# Mutating a minibinder against a CARD domain-containing protein

The target is a CARD domain-containing protein from Amphimedon queenslandica.

Target sequence: MSLSDPVNINRSPPTAPFPPTQNSTFRGDIAHKAMTECTGMIKDYGIDNIHFLVDKLLEHKIISERKKKEITDGYTRQTAGERMDELLHIISSSIKMDGEVFGIFIDILREEGTRVTNALAGKLMEKYKE

Starting binder (the first baseline): MSREERRRREEEEEYERRRRRIQRIMELSFEVNDALYDVEEPVIDALEKEGDPEALKIFKKAARDFRHRLQDAIYDLAAA

A model of the two together, with the target as the first chain:
């Protein structure tokens, strides 16, 4: 079979999840509280590479292709900070629905591996364990 | 198929089903967001033309708070 349009332009990221952190059974209520308490710090530190975060969230199906486009291309007159607000709310709500999302988010921060994202990952785990 | 292999396959299928459910919930919330942004846009437009950054900030915060509450409600309805 030959296709005139290669499928690679619409390729979805792999559906297989990355392994979770060591504490793979996160409770959604505790993780959501930890996320909420850290939201101000996350916004203050500023994640510079929002594209990496969004791509990884799409890969794990925490956001949709539509939401990725909205955040990266700018729907309406949102600032970068306002887009981060929307993204963090989606992550927080997803964590409340499914505690595994907390571990996924931490894994993403550690995979990016900057001083800031590693510090954020550490603080989130610290707040979870309190 | 061994008992261990069947259990692993069933766990993978359950995980994928949960991911798809989450994605459907998010897509529903995104449709609502699109509608809300359409309602907000003319107000933001007018406030920008007035050159009143305090009023714009107040409105954008209120609109964001409302969107987030509605998103939460959608997620809560679908949580099982």
């Amino acid at each position: 079979m030959s296709l005139s349009d290669p499928v690679n332009i619409n390729r979805s990221p792999p559906t297989a999840p990355f392994p979770p952190t060591q504490n793979s059974t996160f409770r959604g209520d505790i993780a959501h509280k930890a996320m909420t308490e850290c939201t101000g710090m996350i916004k203050d530190y500023g994640i510079d590479n929002i594209h990496f975060l969004v791509d990884k969230l799409l890969e794990h199906k925490i956001i949709s292709e539509r939401k990725k486009k909205e955040i990266t291309d700018g729907y309406t007159r949102q600032t970068a900070g306002e887009r981060m607000d929307e993204l963090l709310h989606i992550i927080s709500s997803s964590i409340k629905m499914d505690g595994e999302v907390f571990g996924i988010f931490i894994d993403i921060l550690r995979e990016e591996g900057t001083r800031v994202t590693n510090a954020l990952a550490g603080k989130l785990m610290e707040k979870y364990k309190e | 198929m061994s008992r261990e292999e069947r259990r692993r396959r069933e766990e993978e299928e359950e995980y994928e089903r949960r991911r798809r459910r989450i994605q459907r919930i998010m897509e529903l919330s995104f449709e609502v967001n699109d509608a809300l942004y359409d309602v907000e846009e003319p107000v933001i437009d007018a406030l920008e033309k007035e050159g009143d950054p305090e009023a714009l900030k107040i409105f954008k915060k209120a609109a964001r708070d409302f969107r987030h509450r509605l998103q939460d409600a959608i997620y809560d309805l679908a949580a099982a």

All structures here are computed, and every effect on binding is a prediction, not a measurement.

## 1. H68Q

H68Q is predicted to impair binding, so the baseline stays. On binder helix 2, H68 hydrogen-bonds to and packs against target E86 and H89. The glutamine mutant has no reliable binding pose, perhaps because a flexible amide cannot replace the ring's packing.

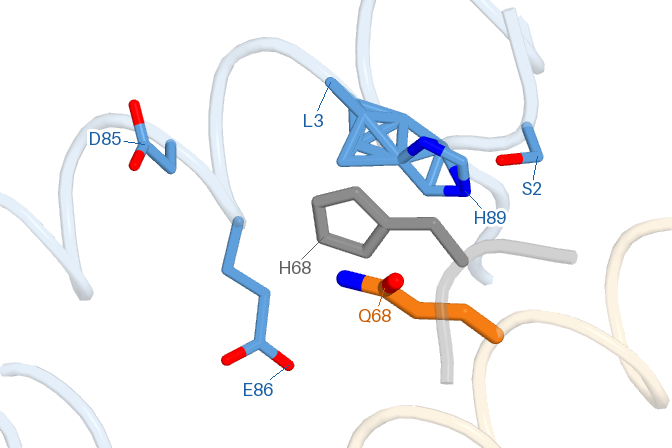
H68Q near target D85, E86 and H89, with the old side chain gray, the new one orange and target residues blue. Here and below, any dashes link polar atoms that lie close in one sampled model; the text follows the consensus of the predictions, so the two can differ.

## 2. I22K

With I22K, predicted affinity is about the same, and the mutation is dropped. Lysine's long carbon chain rests against target M97 and D98, as this helix 1 isoleucine does. Nearby, binder R19 loses its salt bridge to target D98.

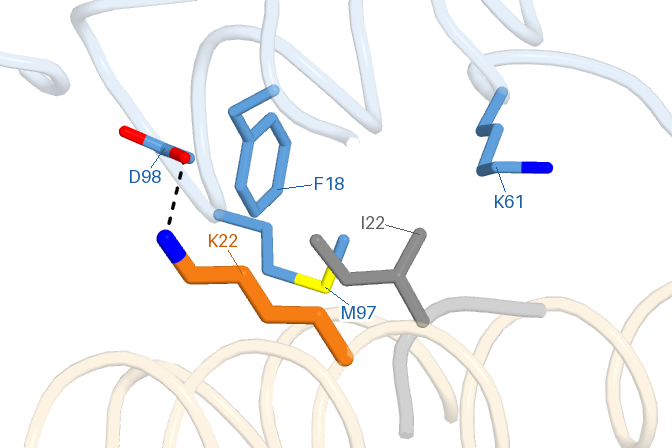
I22K near target M97 and D98.

## 3. E31G, E41T, R64P

This triple mutant is predicted to bind more weakly and is discarded. No convincing complex emerges. The two helix 1 glutamates only graze target R66 and R77, whereas binder R64 forms a salt bridge with target D85. Proline removes that charge and may distort helix 2, but the three effects cannot be separated.

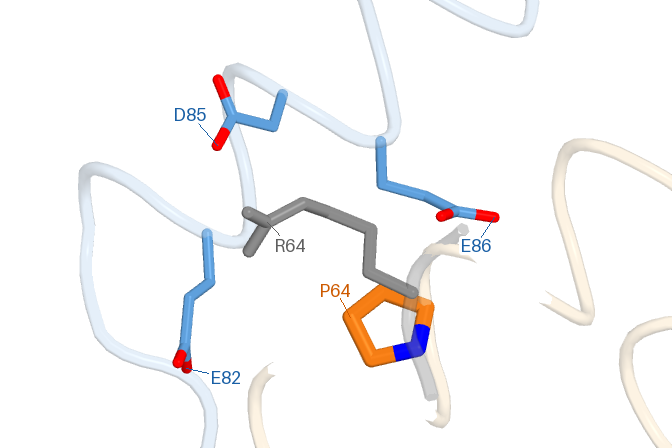
R64P near target E82, D85 and E86.

## 4. D45G

Predicted affinity decreases with D45G, leaving the baseline in place. Binder D45, on helix 1, pairs with target R77. Glycine removes the carboxylate and tends to loosen helices, and either could explain why the mutant's pose is uncertain.

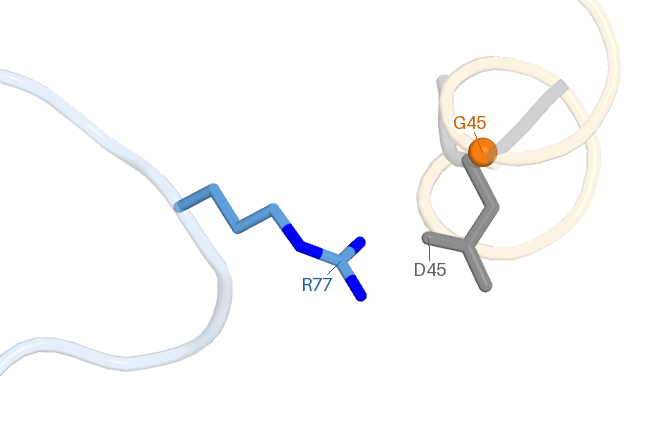
D45G overlaid on the baseline pose, beside target R77.

## 5. I44D

I44D is predicted to weaken binding and is not kept. Binder I44 only brushes target R77, so an acid here looks plausible, yet no dependable pose results. The contacts do not explain this, though crowding the binder's acidic E41, D45 and E48 may contribute.

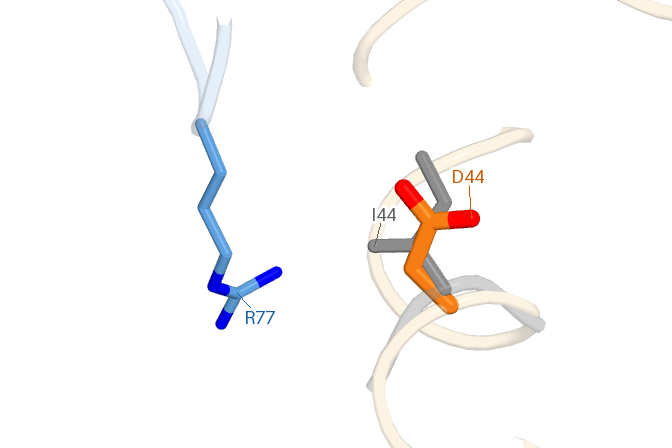
I44D overlaid on the baseline pose, beside target R77.

## 6. Y75T

Binder Y75T leaves predicted affinity essentially unchanged, so tyrosine stays. Its ring on helix 2 covers target S93, S94 and M97, while the smaller threonine meets S93 and K96. Binder F30 and D72 also lose contact with target K67 and S93, respectively, at no apparent cost.

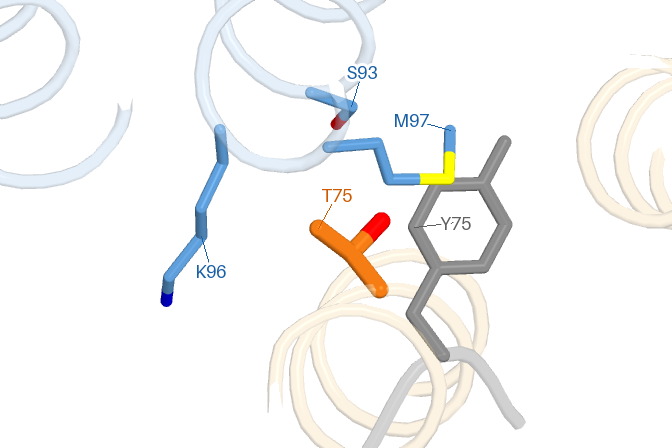
Y75T near target S93, K96 and M97, with the old binder overlaid on the new pose.

## 7. Q23N, I25V, E31D

Together, Q23N, I25V and E31D are predicted to bind about as well as the baseline, which is retained. On helix 1, N23 remains marginal to target K61, the shorter V25 loses target M97, and D31 gains a salt bridge with target R66. Gain and loss may cancel.

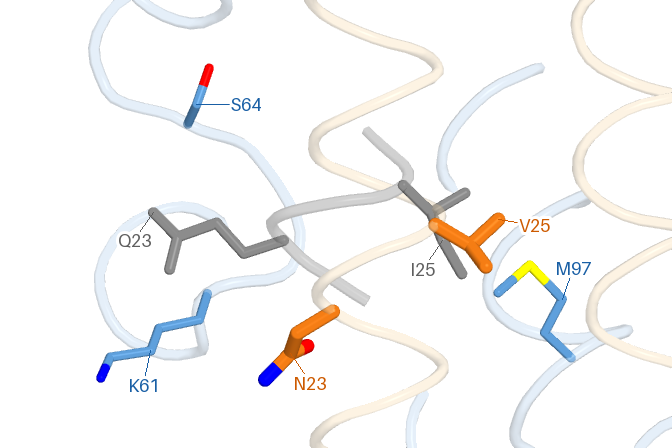
Q23N and I25V with target K61, S64 and M97.

## 8. E41R

E41R is predicted to impair binding and is set aside. Binder E41 sits just within reach of target R77. Reversing its charge probably introduces repulsion, although the mutant has no trustworthy pose to confirm it.

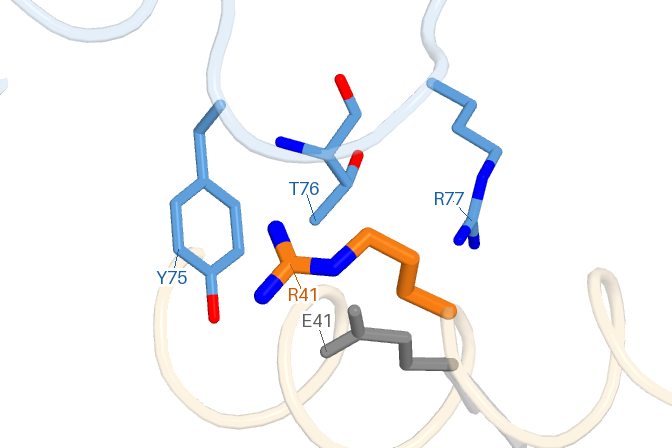
E41R overlaid on the baseline pose, near target Y75, T76 and R77.

## 9. Q71R

The Q71R mutant is predicted to bind more tightly and becomes the baseline. Glutamine at this helix 2 position simply packs against target H89. Arginine forms a salt bridge with target E86, hydrogen-bonds to H89 and lies along H89, I90 and S93. Its reach and charge apparently outweigh having positive target K67 nearby.

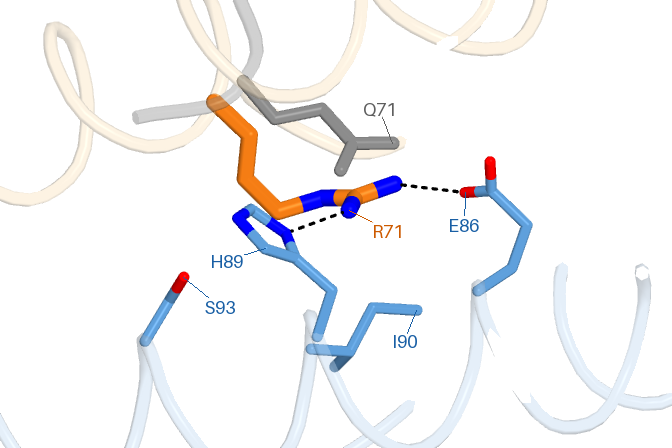
Q71R with target E86, H89, I90 and S93.

## 10. F30W

Predicted affinity holds steady with F30W, and the baseline keeps phenylalanine. From helix 1, F30 contacts target I63, S64, K67 and I90. Tryptophan retains only I63 and S64, so the larger ring seems tolerated without adding anything.

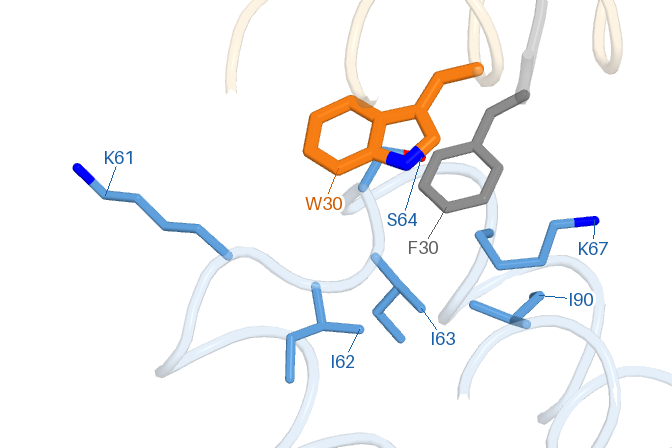
F30W near target I63, S64, K67 and I90.

## 11. D34N, D38V, D72H

Predicted affinity decreases sharply for this combination, so all three mutations are dropped. In the baseline, binder D34 pairs with target R66 despite nearby E70, binder D38 hydrogen-bonds to target Y75, and binder D72 hydrogen-bonds to target H89 and S93. The mutant has no reliable pose, and no single lost acid can be blamed.

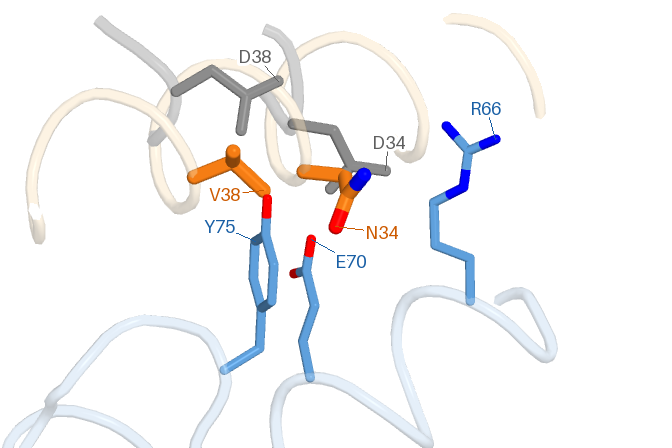
D34N and D38V overlaid on the baseline pose, near target R66, E70 and Y75.

## 12. R64Y

R64Y is predicted to bind much more weakly and is discarded. Tyrosine cannot reproduce binder R64's salt bridge to target D85, and the mutant's placement is uncertain. Consistent with the earlier proline-containing mutant, this acidic patch seems to need a positive partner.

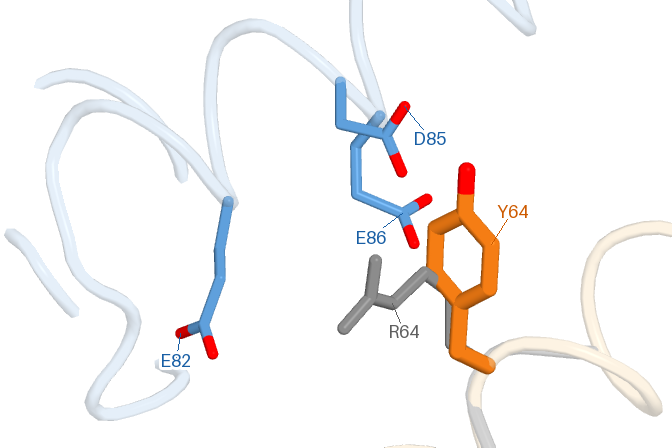
R64Y overlaid on the baseline pose, near target E82, D85 and E86.

## 13. N33D

With N33D, predicted affinity increases greatly, and the mutation joins the baseline. This helix 1 asparagine only skims target K67, E70 and E86. Aspartate, nearly the same shape, forms a salt bridge with K67, probably the main benefit. Elsewhere, binder E41 pairs with target R77 and binder I25 packs against target M97, while binder Y37 loses its hydrogen bond to target Q78.

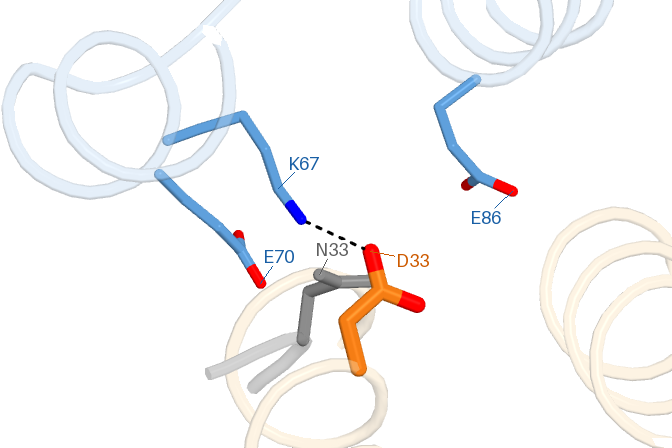
N33D with target K67, E70 and E86.

## 14. E16G

E16G makes little difference to predicted binding and is not carried forward. Neither side chain at this helix 1 position makes lasting contact with the target, which fits the neutral result.

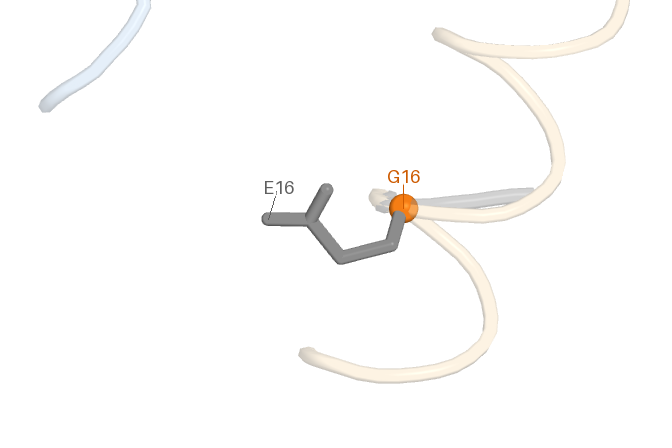
E16G, with the old binder overlaid on the new pose and no target residue close enough to draw.

## 15. R8E, R19Q, H68F

These mutations together are predicted to improve binding, and all three enter the baseline. Binder position 8 stays clear of the interface, and Q19 gives up the salt bridge to target D98. Binder F68 loses histidine's hydrogen bond to target E86 but packs across D85, E86 and H89. Binder Y37 also gains hydrogen bonds to target Q78 and E86. Given H68Q, a ring at 68 looks useful, but phenylalanine's contribution is not isolated.

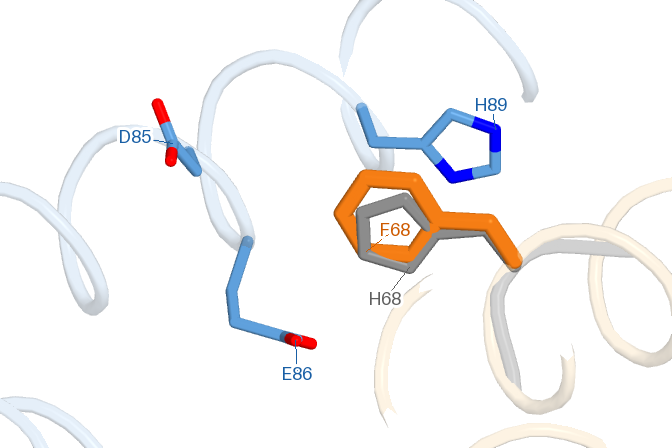
H68F with target D85, E86 and H89.

## 16. R71I

R71I is predicted to bind more weakly, so arginine stays. Isoleucine just grazes target I90, losing the salt bridge to E86 and the hydrogen bond to H89. Binder F30 also slips off target K67 and I90, and new packing elsewhere apparently fails to compensate. As with glutamine, a shorter, uncharged side chain seems less suitable.

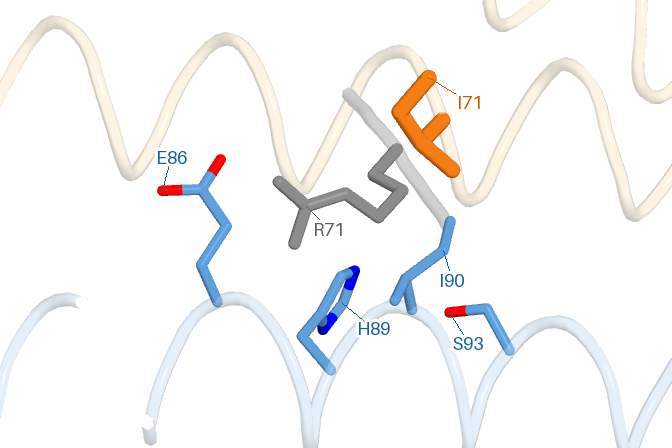
R71I with target E86, H89, I90 and S93.

## 17. A79N

Predicted affinity is about level with A79N, and the baseline stands. Alanine near the end of binder helix 2 makes no stable target contact, and asparagine only brushes target K96, probably too little to matter.

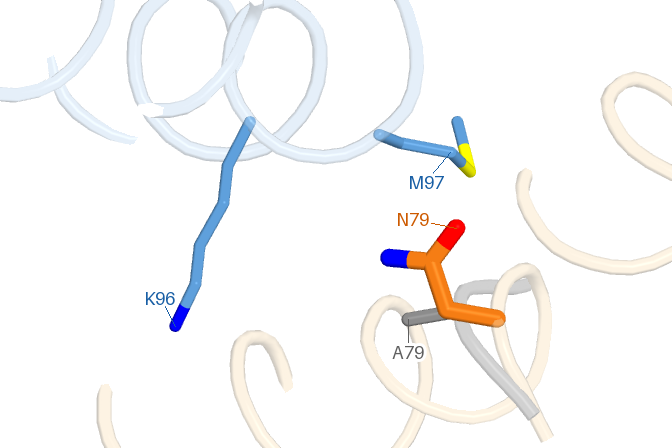
A79N near target K96 and M97.

## What the target favors

The best design carries R8E, R19Q, N33D, H68F and Q71R. It is predicted to bind much more tightly than the start, with a confidently modeled interface.

Final sequence: MSREERREREEEEEYERRQRRIQRIMELSFEVDDALYDVEEPVIDALEKEGDPEALKIFKKAARDFRFRLRDAIYDLAAA

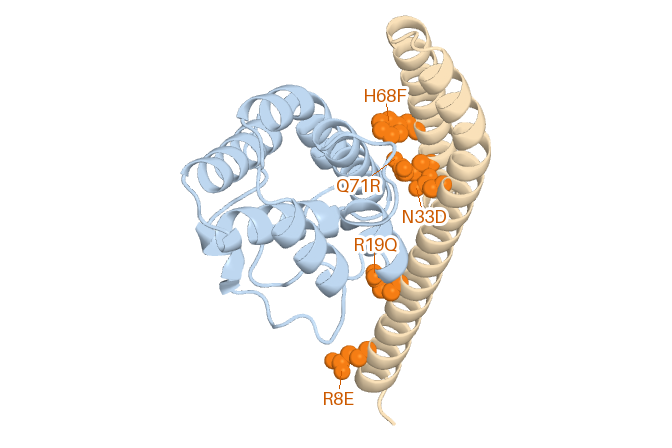
The final complex, with the target pale blue, the binder pale orange and mutated side chains as orange spheres.

Above all, the predictions favor matching local charges. On binder helix 1, that means acids: D33 for target K67, E31 and D34 for target R66, and E41, D45 and E48 for target R77. On helix 2 it means long basic side chains: K60 for target E82, R64 for target D85, and R67 and R71 for target E86. D33 and R71 have the clearest support, since each improves predicted binding as a single mutation.

The modeled packing comes from binder M26 and F30 near target I63, binder I22, I25 and Y75 around target M97, and a ring at binder 68 over target E86 and H89. Binder Y37 and D72 add hydrogen bonds. Binder positions 22, 30 and 75 tolerate the replacements tried, and changes at 16 and 79 do little.

The predictions argue against removing the positive charge at binder 64 or 71, or stripping the acids at 34, 38 and 72 together. They also disfavor arginine at 41, aspartate at 44, glycine at 45 and glutamine at 68.